Researcher: The target is a bacterial DUF2188 domain-containing protein, and the binder is a nanobody. I number both sequentially along the chains shown.

Target sequence: MTQRYYTLAVREDGVWAPQYGAYSRADVHEEMLDYAERHALKDLRIIVTGDGQAAIDAAIARLNAKRGAK

Starting nanobody: EVQLVESGGGLVQPGGSLRLSCAASGSTISLYATAWYRQAPGKGRELVAGISSGGRIRYADSVKGRFTISRDNAKNTLYLQMNSLRPEDTAVYYCAFSSRGYLLKGLFDYWGQGTLVTVSS

A model of the two together, with the target as the first chain:
Amino acid sequence: MTQRYYTLAVREDGVWAPQYGAYSRADVHEEMLDYAERHALKDLRIIVTGDGQAAIDAAIARLNAKRGAK
Amino acid sequence: EVQLVESGGGLVQPGGSLRLSCAASGSTISLYATAWYRQAPGKGRELVAGISSGGRIRYADSVKGRFTISRDNAKNTLYLQMNSLRPEDTAVYYCAFSSRGYLLKGLFDYWGQGTLVTVSS
């Protein structure tokens, strides 16, 4: 059915947004390392969902609903 | 509805150059993440290069320094400049758009029909 999908979420100005996604965690991790040159690790997150844009949207919305995600 | 038409493929010698074009209609290219994929015989489609709606560009490691992705919003067209071509670049090249605006490999919504690039000595 659905495969696991990995998405790099990045927090800027208190807001999480997706920046990159792939079926390979290693692929997304490499992208995260590039972002780490300009972002603190606390502002970088790899999220795991089913493979669909709606699932990714829901996961990002949950990150932004948490206190301090502004 | 979004329609994508690729052009510019052909036969070229190793070390040569080609420029691919992807003309979009039915929507504005700047609203999408836009990308080039390729599929060699017997292999799956792989991302070659992409531009997010916000302008962030990503290349596959195998093409970095040789290929350049760009877009022209006034012409509603996505381009791929391919230099220093190698036989392993032989593939059908597809343009693809994603309505979410970021590069979600494997989850692009709209696809062209493809243009063949053959690199052979």

How does the starting design sit?

Modeller: Mostly through CDR3, with help from CDR2. The complexes are predicted structures, and every verdict on binding comes from scoring their interfaces, not from a laboratory measurement. In CDR2, binder R56 and R58 face acidic target residues: R56 pairs with E31, R58 with D27 and E31. In CDR3, binder R100 pairs with target D57, Y102 lies on P18 and Q19, and L103 and K105 line up with the strand around Y20 and G21. Binder L104 and L107 both reach target Y5. Framework residue D61 sits near target E30, a like charge.

Researcher: Is this binder improved by G106L+D109E? Both residues are in CDR3, where G106 only grazes target Y23 and D109 only grazes Q53.

Modeller: It appears not; predicted binding worsens greatly, so the starting design remains the current lead. The variant's placement is too uncertain to read new contacts from. Leucine is much bulkier than glycine and may not fit, but the pair doesn't show which substitution does the harm.

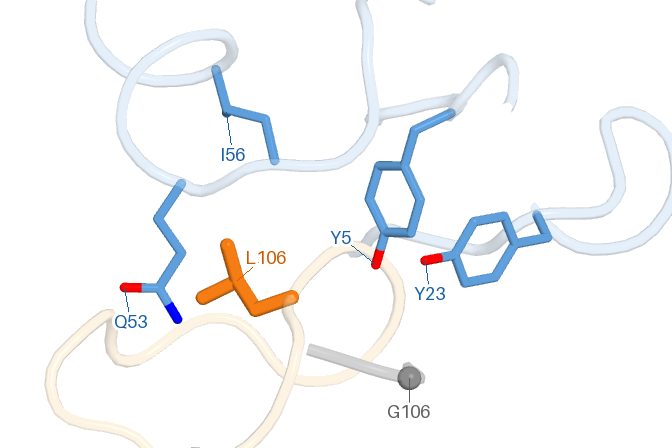
G106L laid onto the earlier design's pose, with the old side chain gray, the new one orange and target residues Y5, Y23, Q53 and I56 blue. The close-ups each come from a single predicted structure, whose polar contacts are dashed; the text goes by what most predictions agree on, which may be fewer bonds.

Researcher: Does L103I+K105E gain or lose affinity compared with the current lead? In CDR3, L103 packs against target Y20 and shares a backbone hydrogen bond with G21. K105 touches Y20 and A22, has backbone hydrogen bonds to Y5 and G21, and pairs with D27.

Modeller: It gains predicted affinity, plainly, and becomes the current lead. I103 keeps the contacts of L103. E105 keeps the backbone bonds and adds a hydrogen bond to target Y20, but gives up the salt bridge and now sits near D27 with the same charge. The new bond may help, though the contacts don't fully explain the gain, and credit can't be divided.

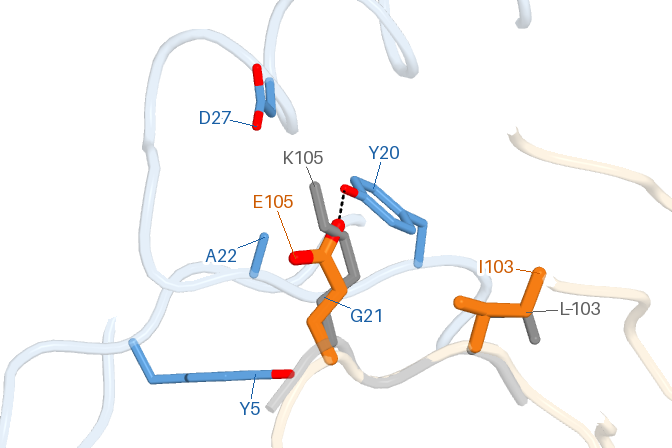
L103I and K105E beside target residues Y5, Y20, G21, A22 and D27.

Researcher: How does R56F+R100Y look for binding? In the current lead, R56 in CDR2 pairs with target E31 and D34 and lies on Y35, while R100 in CDR3 pairs with D57 and packs on Q53.

Modeller: Poor; predicted binding deteriorates sharply, and the lead stays. F56 touches only target E31, and Y100 keeps only the contact with Q53. Both new residues are uncharged, so the likely reason is the loss of charge pairing with the target's acids.

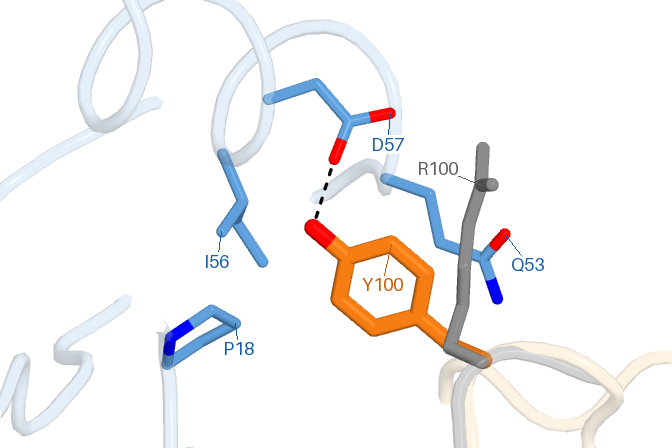
R100Y beside target residues P18, Q53, I56 and D57.

Researcher: Before I put R58L+L104H on the order sheet, tell me: does it hurt binding? R58 in CDR2 pairs with target E31 and both hydrogen-bonds to and packs on Y20. L104 in CDR3 also packs on Y20.

Modeller: Yes, predicted binding suffers badly, and the lead is unchanged. No dependable contacts emerge for either new residue. Leucine can't pair with an acid, which may matter at 58, but the two effects aren't separated.

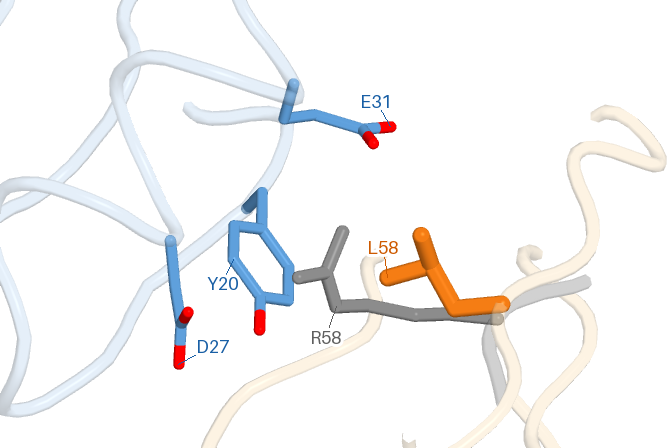
R58L beside target residues Y20, D27 and E31.

Researcher: Is the binder improved by R100K+D109E? R100 packs on target Q53 and pairs with D57; D109 now has no steady target contact.

Modeller: It appears so; the predicted improvement is plain, and this variant becomes the current lead. K100 keeps both contacts, E109 still makes none, and Y102 additionally packs on target A17. Lysine preserves the positive charge facing D57, which probably explains why the change is tolerated. What produces the gain is less clear.

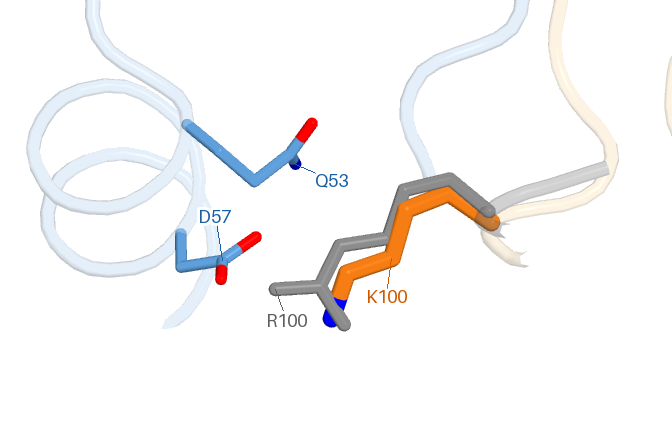
R100K beside target residues Q53 and D57.

Researcher: Now CDR2 alone, R56F+R58P: gain or loss of affinity? R56 pairs with target E31 and touches Y35 by hydrogen bond and packing; R58 pairs with E31 and does the same with Y20.

Modeller: It loses predicted affinity, by a large margin, so the lead holds. F56 still packs on target E31 and Y35, and P58 on Y20. Binder L47 also reaches Y20, while E105 shifts from Y20 to Y23. Packing survives but both arginine charges are gone, which is the likeliest cost beside an acidic helix.

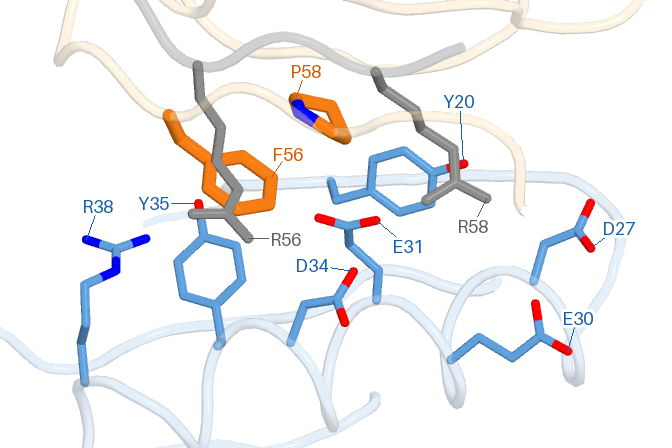
R56F and R58P beside target residues Y20, D27, E30, E31, D34, Y35 and R38.

Researcher: How does R56H+Y102N look? R56 has the same contacts with target E31 and Y35, and Y102 in CDR3 packs on A17, P18 and Q19.

Modeller: Poor again; predicted binding falls steeply, and the lead stays. H56 only brushes target Y35. N102 gains a side-chain hydrogen bond to the backbone of P18 but packs on P18 alone, and K100 loses its pairing with D57. Asparagine is smaller than tyrosine and has no ring, so lost packing is a fair inference, alongside the lost arginine.

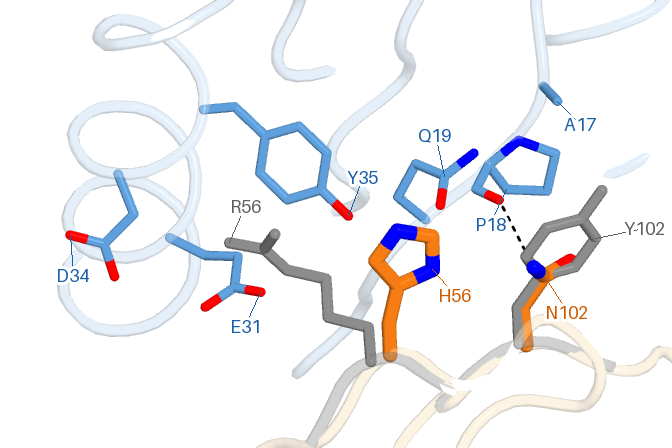
R56H and Y102N beside target residues A17, P18, Q19, E31, D34 and Y35.

Researcher: Y102D by itself, then. Does it hurt binding to lose the tyrosine that covers target A17, P18 and Q19?

Modeller: Yes, predicted binding suffers badly, and the lead is kept. The model gives no reliable position for D102. Here the substitution stands alone, so the loss belongs to it: a small, charged side chain probably can't replace a broad aromatic one.

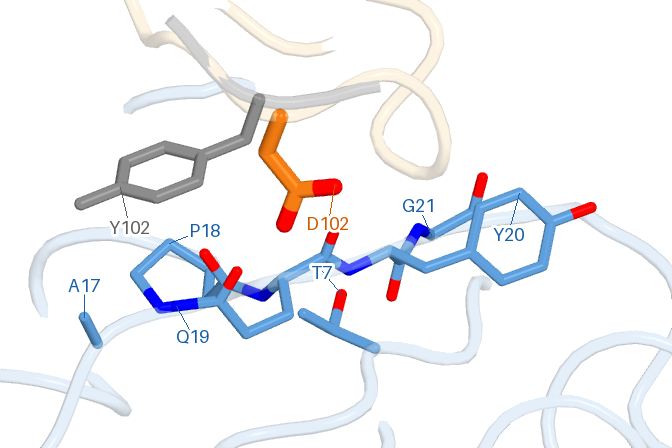
Y102D laid onto the earlier design's pose, beside target residues T7, A17, P18, Q19, Y20 and G21.

Researcher: Is the binder improved by Y102L+G106A? That replaces the same tyrosine, and the glycine that skims target Y23.

Modeller: It appears not; predicted binding worsens greatly, and the lead stands. Neither new residue is placed with confidence. Leucine is greasy but lacks the ring, and alanine adds bulk to glycine; either could matter.

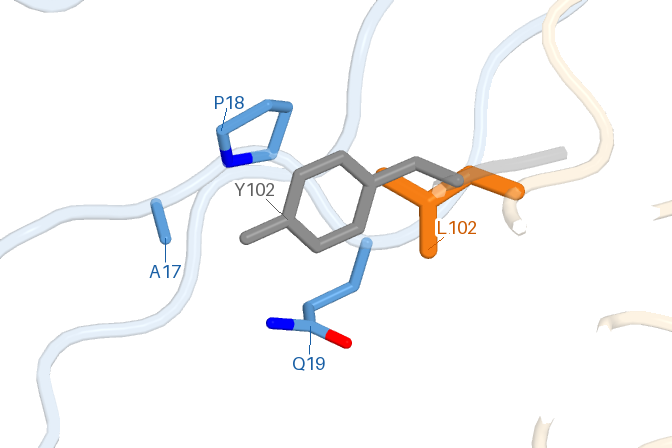
Y102L beside target residues A17, P18 and Q19.

Researcher: Then Y102L with G106 left in place: does affinity rise or fall once leucine alone faces target A17, P18 and Q19?

Modeller: It falls, again by a large predicted margin, and the lead is unchanged. The pose is uncertain, but the test is informative: leucine at 102 is enough to cause a large loss without the alanine. Greasiness alone seems insufficient here, which points to the tyrosine's aromatic ring or its hydroxyl.

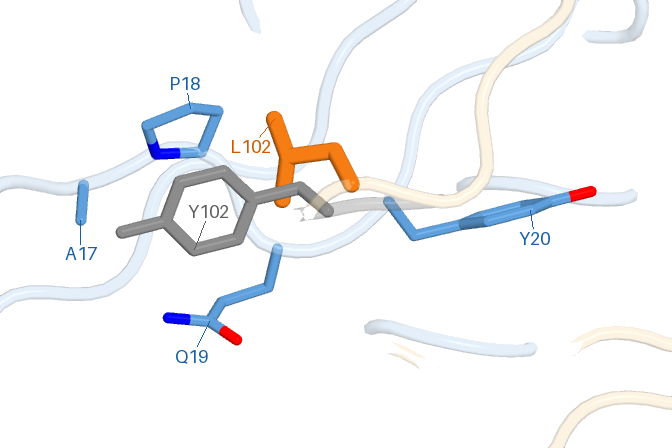
Y102L laid onto the earlier design's pose, beside target residues A17, P18, Q19 and Y20.

Researcher: How does Y102T+I103E look? Y102 has those same contacts, and I103 packs on target Y20 with a backbone hydrogen bond to G21.

Modeller: Poor; predicted binding drops heavily, and the lead remains. No trustworthy contacts appear for T102 or E103. Threonine is small and ringless, and glutamate puts a charge where a greasy side chain met target Y20. Either could contribute.

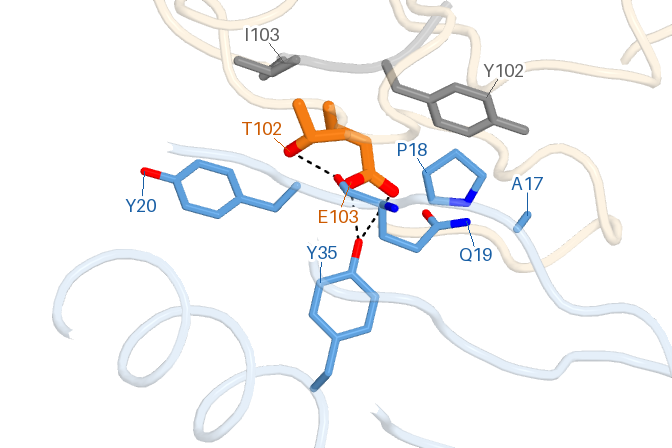
Y102T and I103E beside target residues A17, P18, Q19, Y20 and Y35.

Researcher: Before I order I103L+E105T, does it hurt binding? I103 is as just described. E105 hydrogen-bonds to and packs on target Y20, packs on A22, and holds Y5 and G21 through its backbone, with D27 nearby.

Modeller: Yes, predicted binding suffers greatly, so the lead stays. L103 keeps every contact of I103. T105 keeps the backbone bonds and adds a side-chain hydrogen bond to the backbone of target G21, but loses Y20 and A22. Threonine's shorter reach may be the problem, though the pair doesn't prove it.

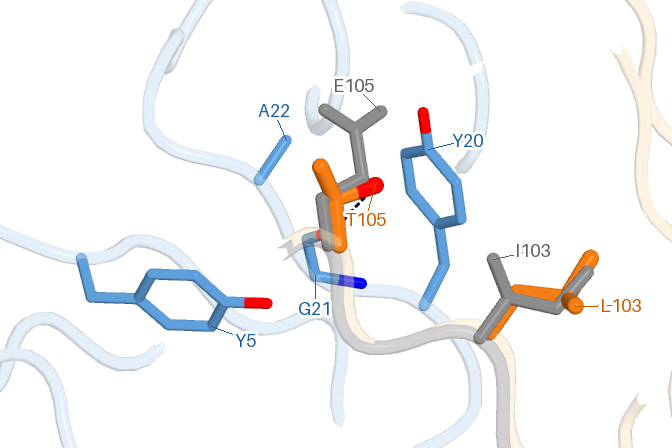
I103L and E105T beside target residues Y5, Y20, G21 and A22.

Researcher: Is the binder improved by L107Q? This CDR3 leucine packs on target Y5.

Modeller: It appears so; predicted binding is plainly better, and this single substitution makes the new current lead. Q107 packs on target Y5, G52 and I56, hydrogen-bonds to D51, and uses its side chain to bond the backbone of Q53. E105 moves from Y20 to Y23, away from D27, while D61 comes near D27. A polar amide probably suits this polar loop better than leucine does.

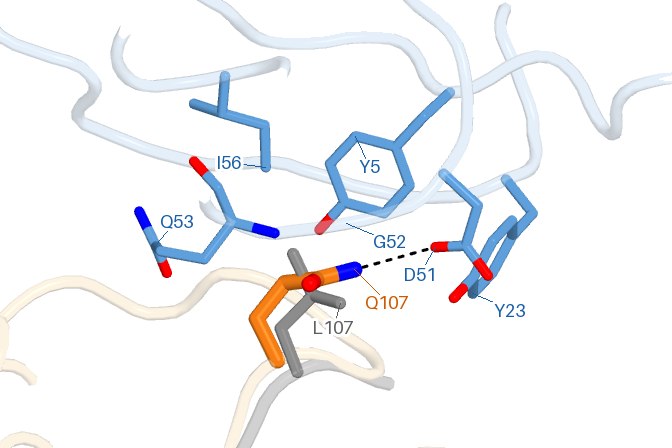
L107Q beside target residues Y5, Y23, D51, G52, Q53 and I56.

Researcher: Does R58I+G106Q gain or lose affinity? R58 still pairs with target E31 and holds Y20; G106 still skims Y23.

Modeller: It loses predicted affinity, heavily, and the lead holds. Neither new residue has a settled position. Isoleucine has no charge to offer target E31, and glutamine is far larger than glycine, so both are suspects.

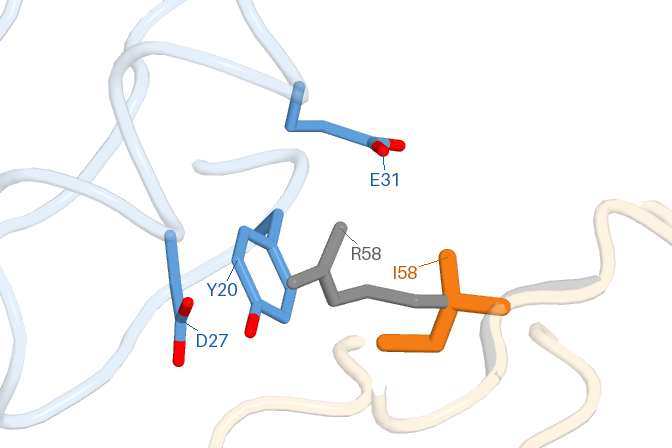
R58I laid onto the earlier design's pose, beside target residues Y20, D27 and E31.

Researcher: How does Y102N+L104N look? Y102 covers target A17, P18 and Q19, and L104 packs on P18, Y20 and I56.

Modeller: Poor; predicted binding deteriorates sharply, and the lead stays. The contacts of both asparagines are unresolved. Two packing residues become smaller and more polar, which probably weakens the greasy part of the interface.

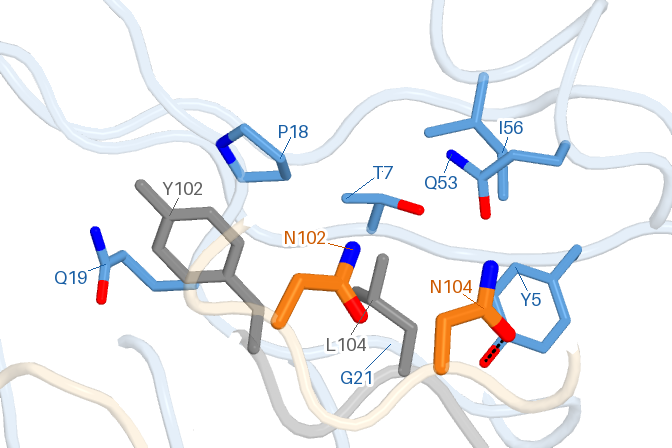
Y102N and L104N beside target residues Y5, T7, P18, Q19, G21, Q53 and I56.

Researcher: R56D+Q107Y: does it hurt? R56 pairs with target E31 and D34 and holds Y35, with R38 close by. Q107 has the contacts you gave for it.

Modeller: Yes, predicted binding suffers badly, and the lead is kept. The model can't place either residue firmly. Aspartate would set a negative charge against target E31 and D34, a likely source of repulsion, but tyrosine at 107 may share the blame.

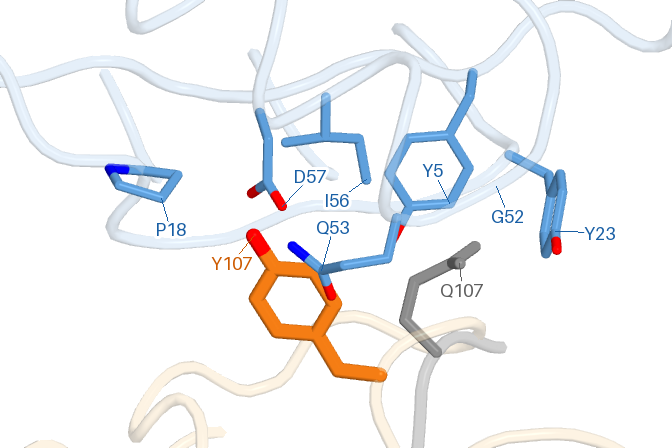
Q107Y laid onto the earlier design's pose, beside target residues Y5, P18, Y23, G52, Q53, I56 and D57.

Researcher: Is the binder improved by R56I+E105W? R56 is unchanged, and E105 now packs on target A22 and Y23 while its backbone holds Y5 and G21.

Modeller: It appears not; predicted binding worsens greatly, and the lead stands. New contacts can't be read with confidence. Isoleucine removes the charge facing the acids, and tryptophan is much bulkier than glutamate; the pair leaves their shares open.

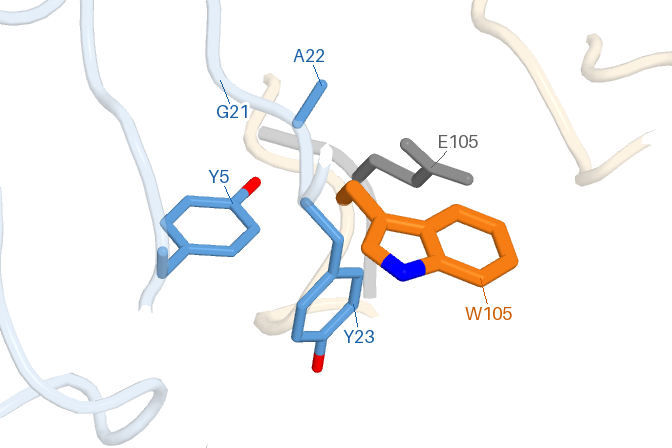
E105W beside target residues Y5, G21, A22 and Y23.

Researcher: And K100Q+Q107E, gain or loss? K100 now only packs on target Q53; Q107 touches Y5, G52 and I56 and bonds with D51 and Q53.

Modeller: A large loss of predicted affinity, so the lead remains. Q100 still packs on target Q53. E107 bonds the backbones of G52 and Q53 but loses Y5 and D51. Glutamate's negative charge probably sits badly near D51, and the lost lysine charge may add to the harm.

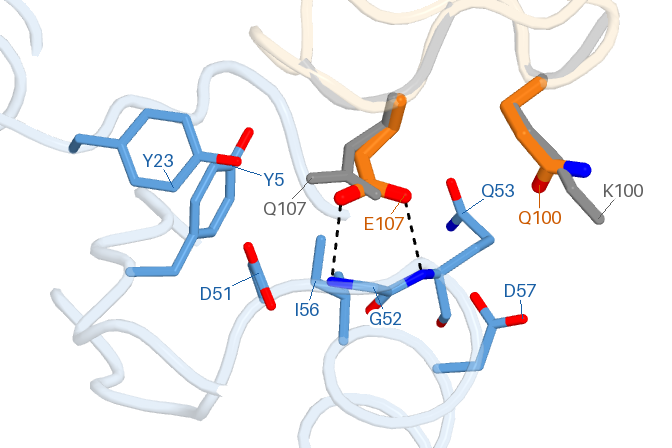
K100Q and Q107E beside target residues Y5, Y23, D51, G52, Q53, I56 and D57.

Researcher: How does L104K+G106R look? L104 packs on target P18, Y20 and I56, and G106 skims Y23.

Modeller: Poor; predicted binding falls sharply, and the lead is unchanged. Neither side chain is placed reliably. Lysine brings a charge to a greasy contact, and arginine is far bulkier than glycine, so either may be at fault.

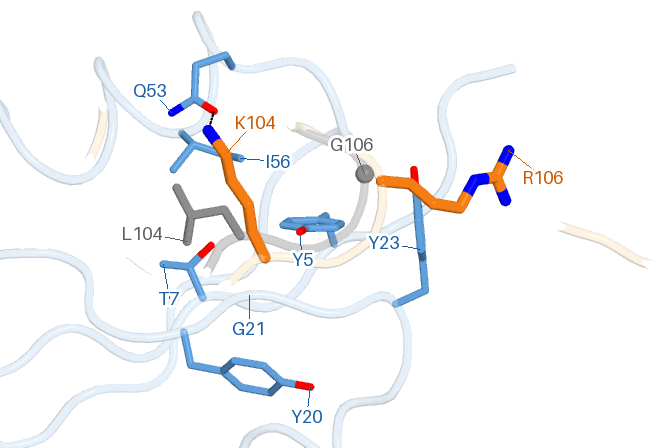
L104K and G106R beside target residues Y5, T7, Y20, G21, Y23, Q53 and I56.

Researcher: Which design stands at the end, and what does this target want?

Modeller: The L107Q variant, which also carries R100K, L103I, K105E and D109E. It is predicted to bind far better than the starting design.

Final nanobody: EVQLVESGGGLVQPGGSLRLSCAASGSTISLYATAWYRQAPGKGRELVAGISSGGRIRYADSVKGRFTISRDNAKNTLYLQMNSLRPEDTAVYYCAFSSKGYILEGQFEYWGQGTLVTVSS

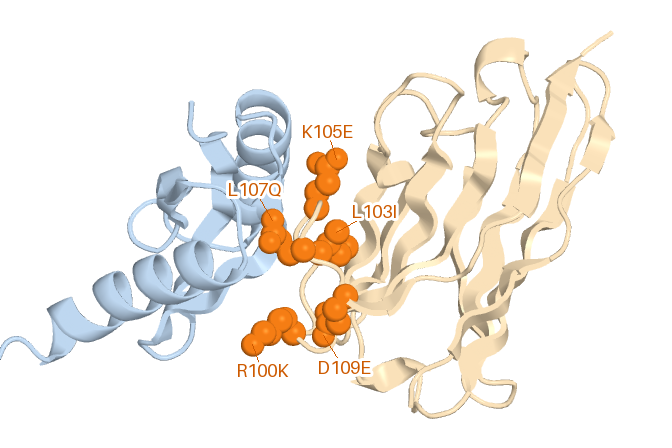
The whole final complex, with the target pale blue, the binder pale orange and the side chains that differ from the start shown as orange spheres.

Modeller: The predictions favor positive charge in CDR2 facing the target's acidic helix: arginine at 56 and 58. Every replacement tried there loses, though always alongside another substitution. At 102 they favor tyrosine over target A17, P18 and Q19; aspartate and leucine each fail alone, so this is the firmest lesson.

Researcher: And the rest of CDR3?

Modeller: Keep 103 greasy, since leucine and isoleucine both make the contacts with target Y20 and G21, and keep leucine at 104. Polar or charged replacements at either lose, but only in pairs. At 105, glutamate arrives with a gain, while threonine and tryptophan appear in losing pairs. Glutamine at 107 earns its place alone, by bonding with the loop around target D51 and Q53; tyrosine and glutamate there look unwise. At 100, arginine or lysine is preferred, with tyrosine and glutamine in losing pairs. Glycine at 106 is best left alone, as each larger residue tried sits in a losing pair. E109 is tolerated in the lead without touching the target.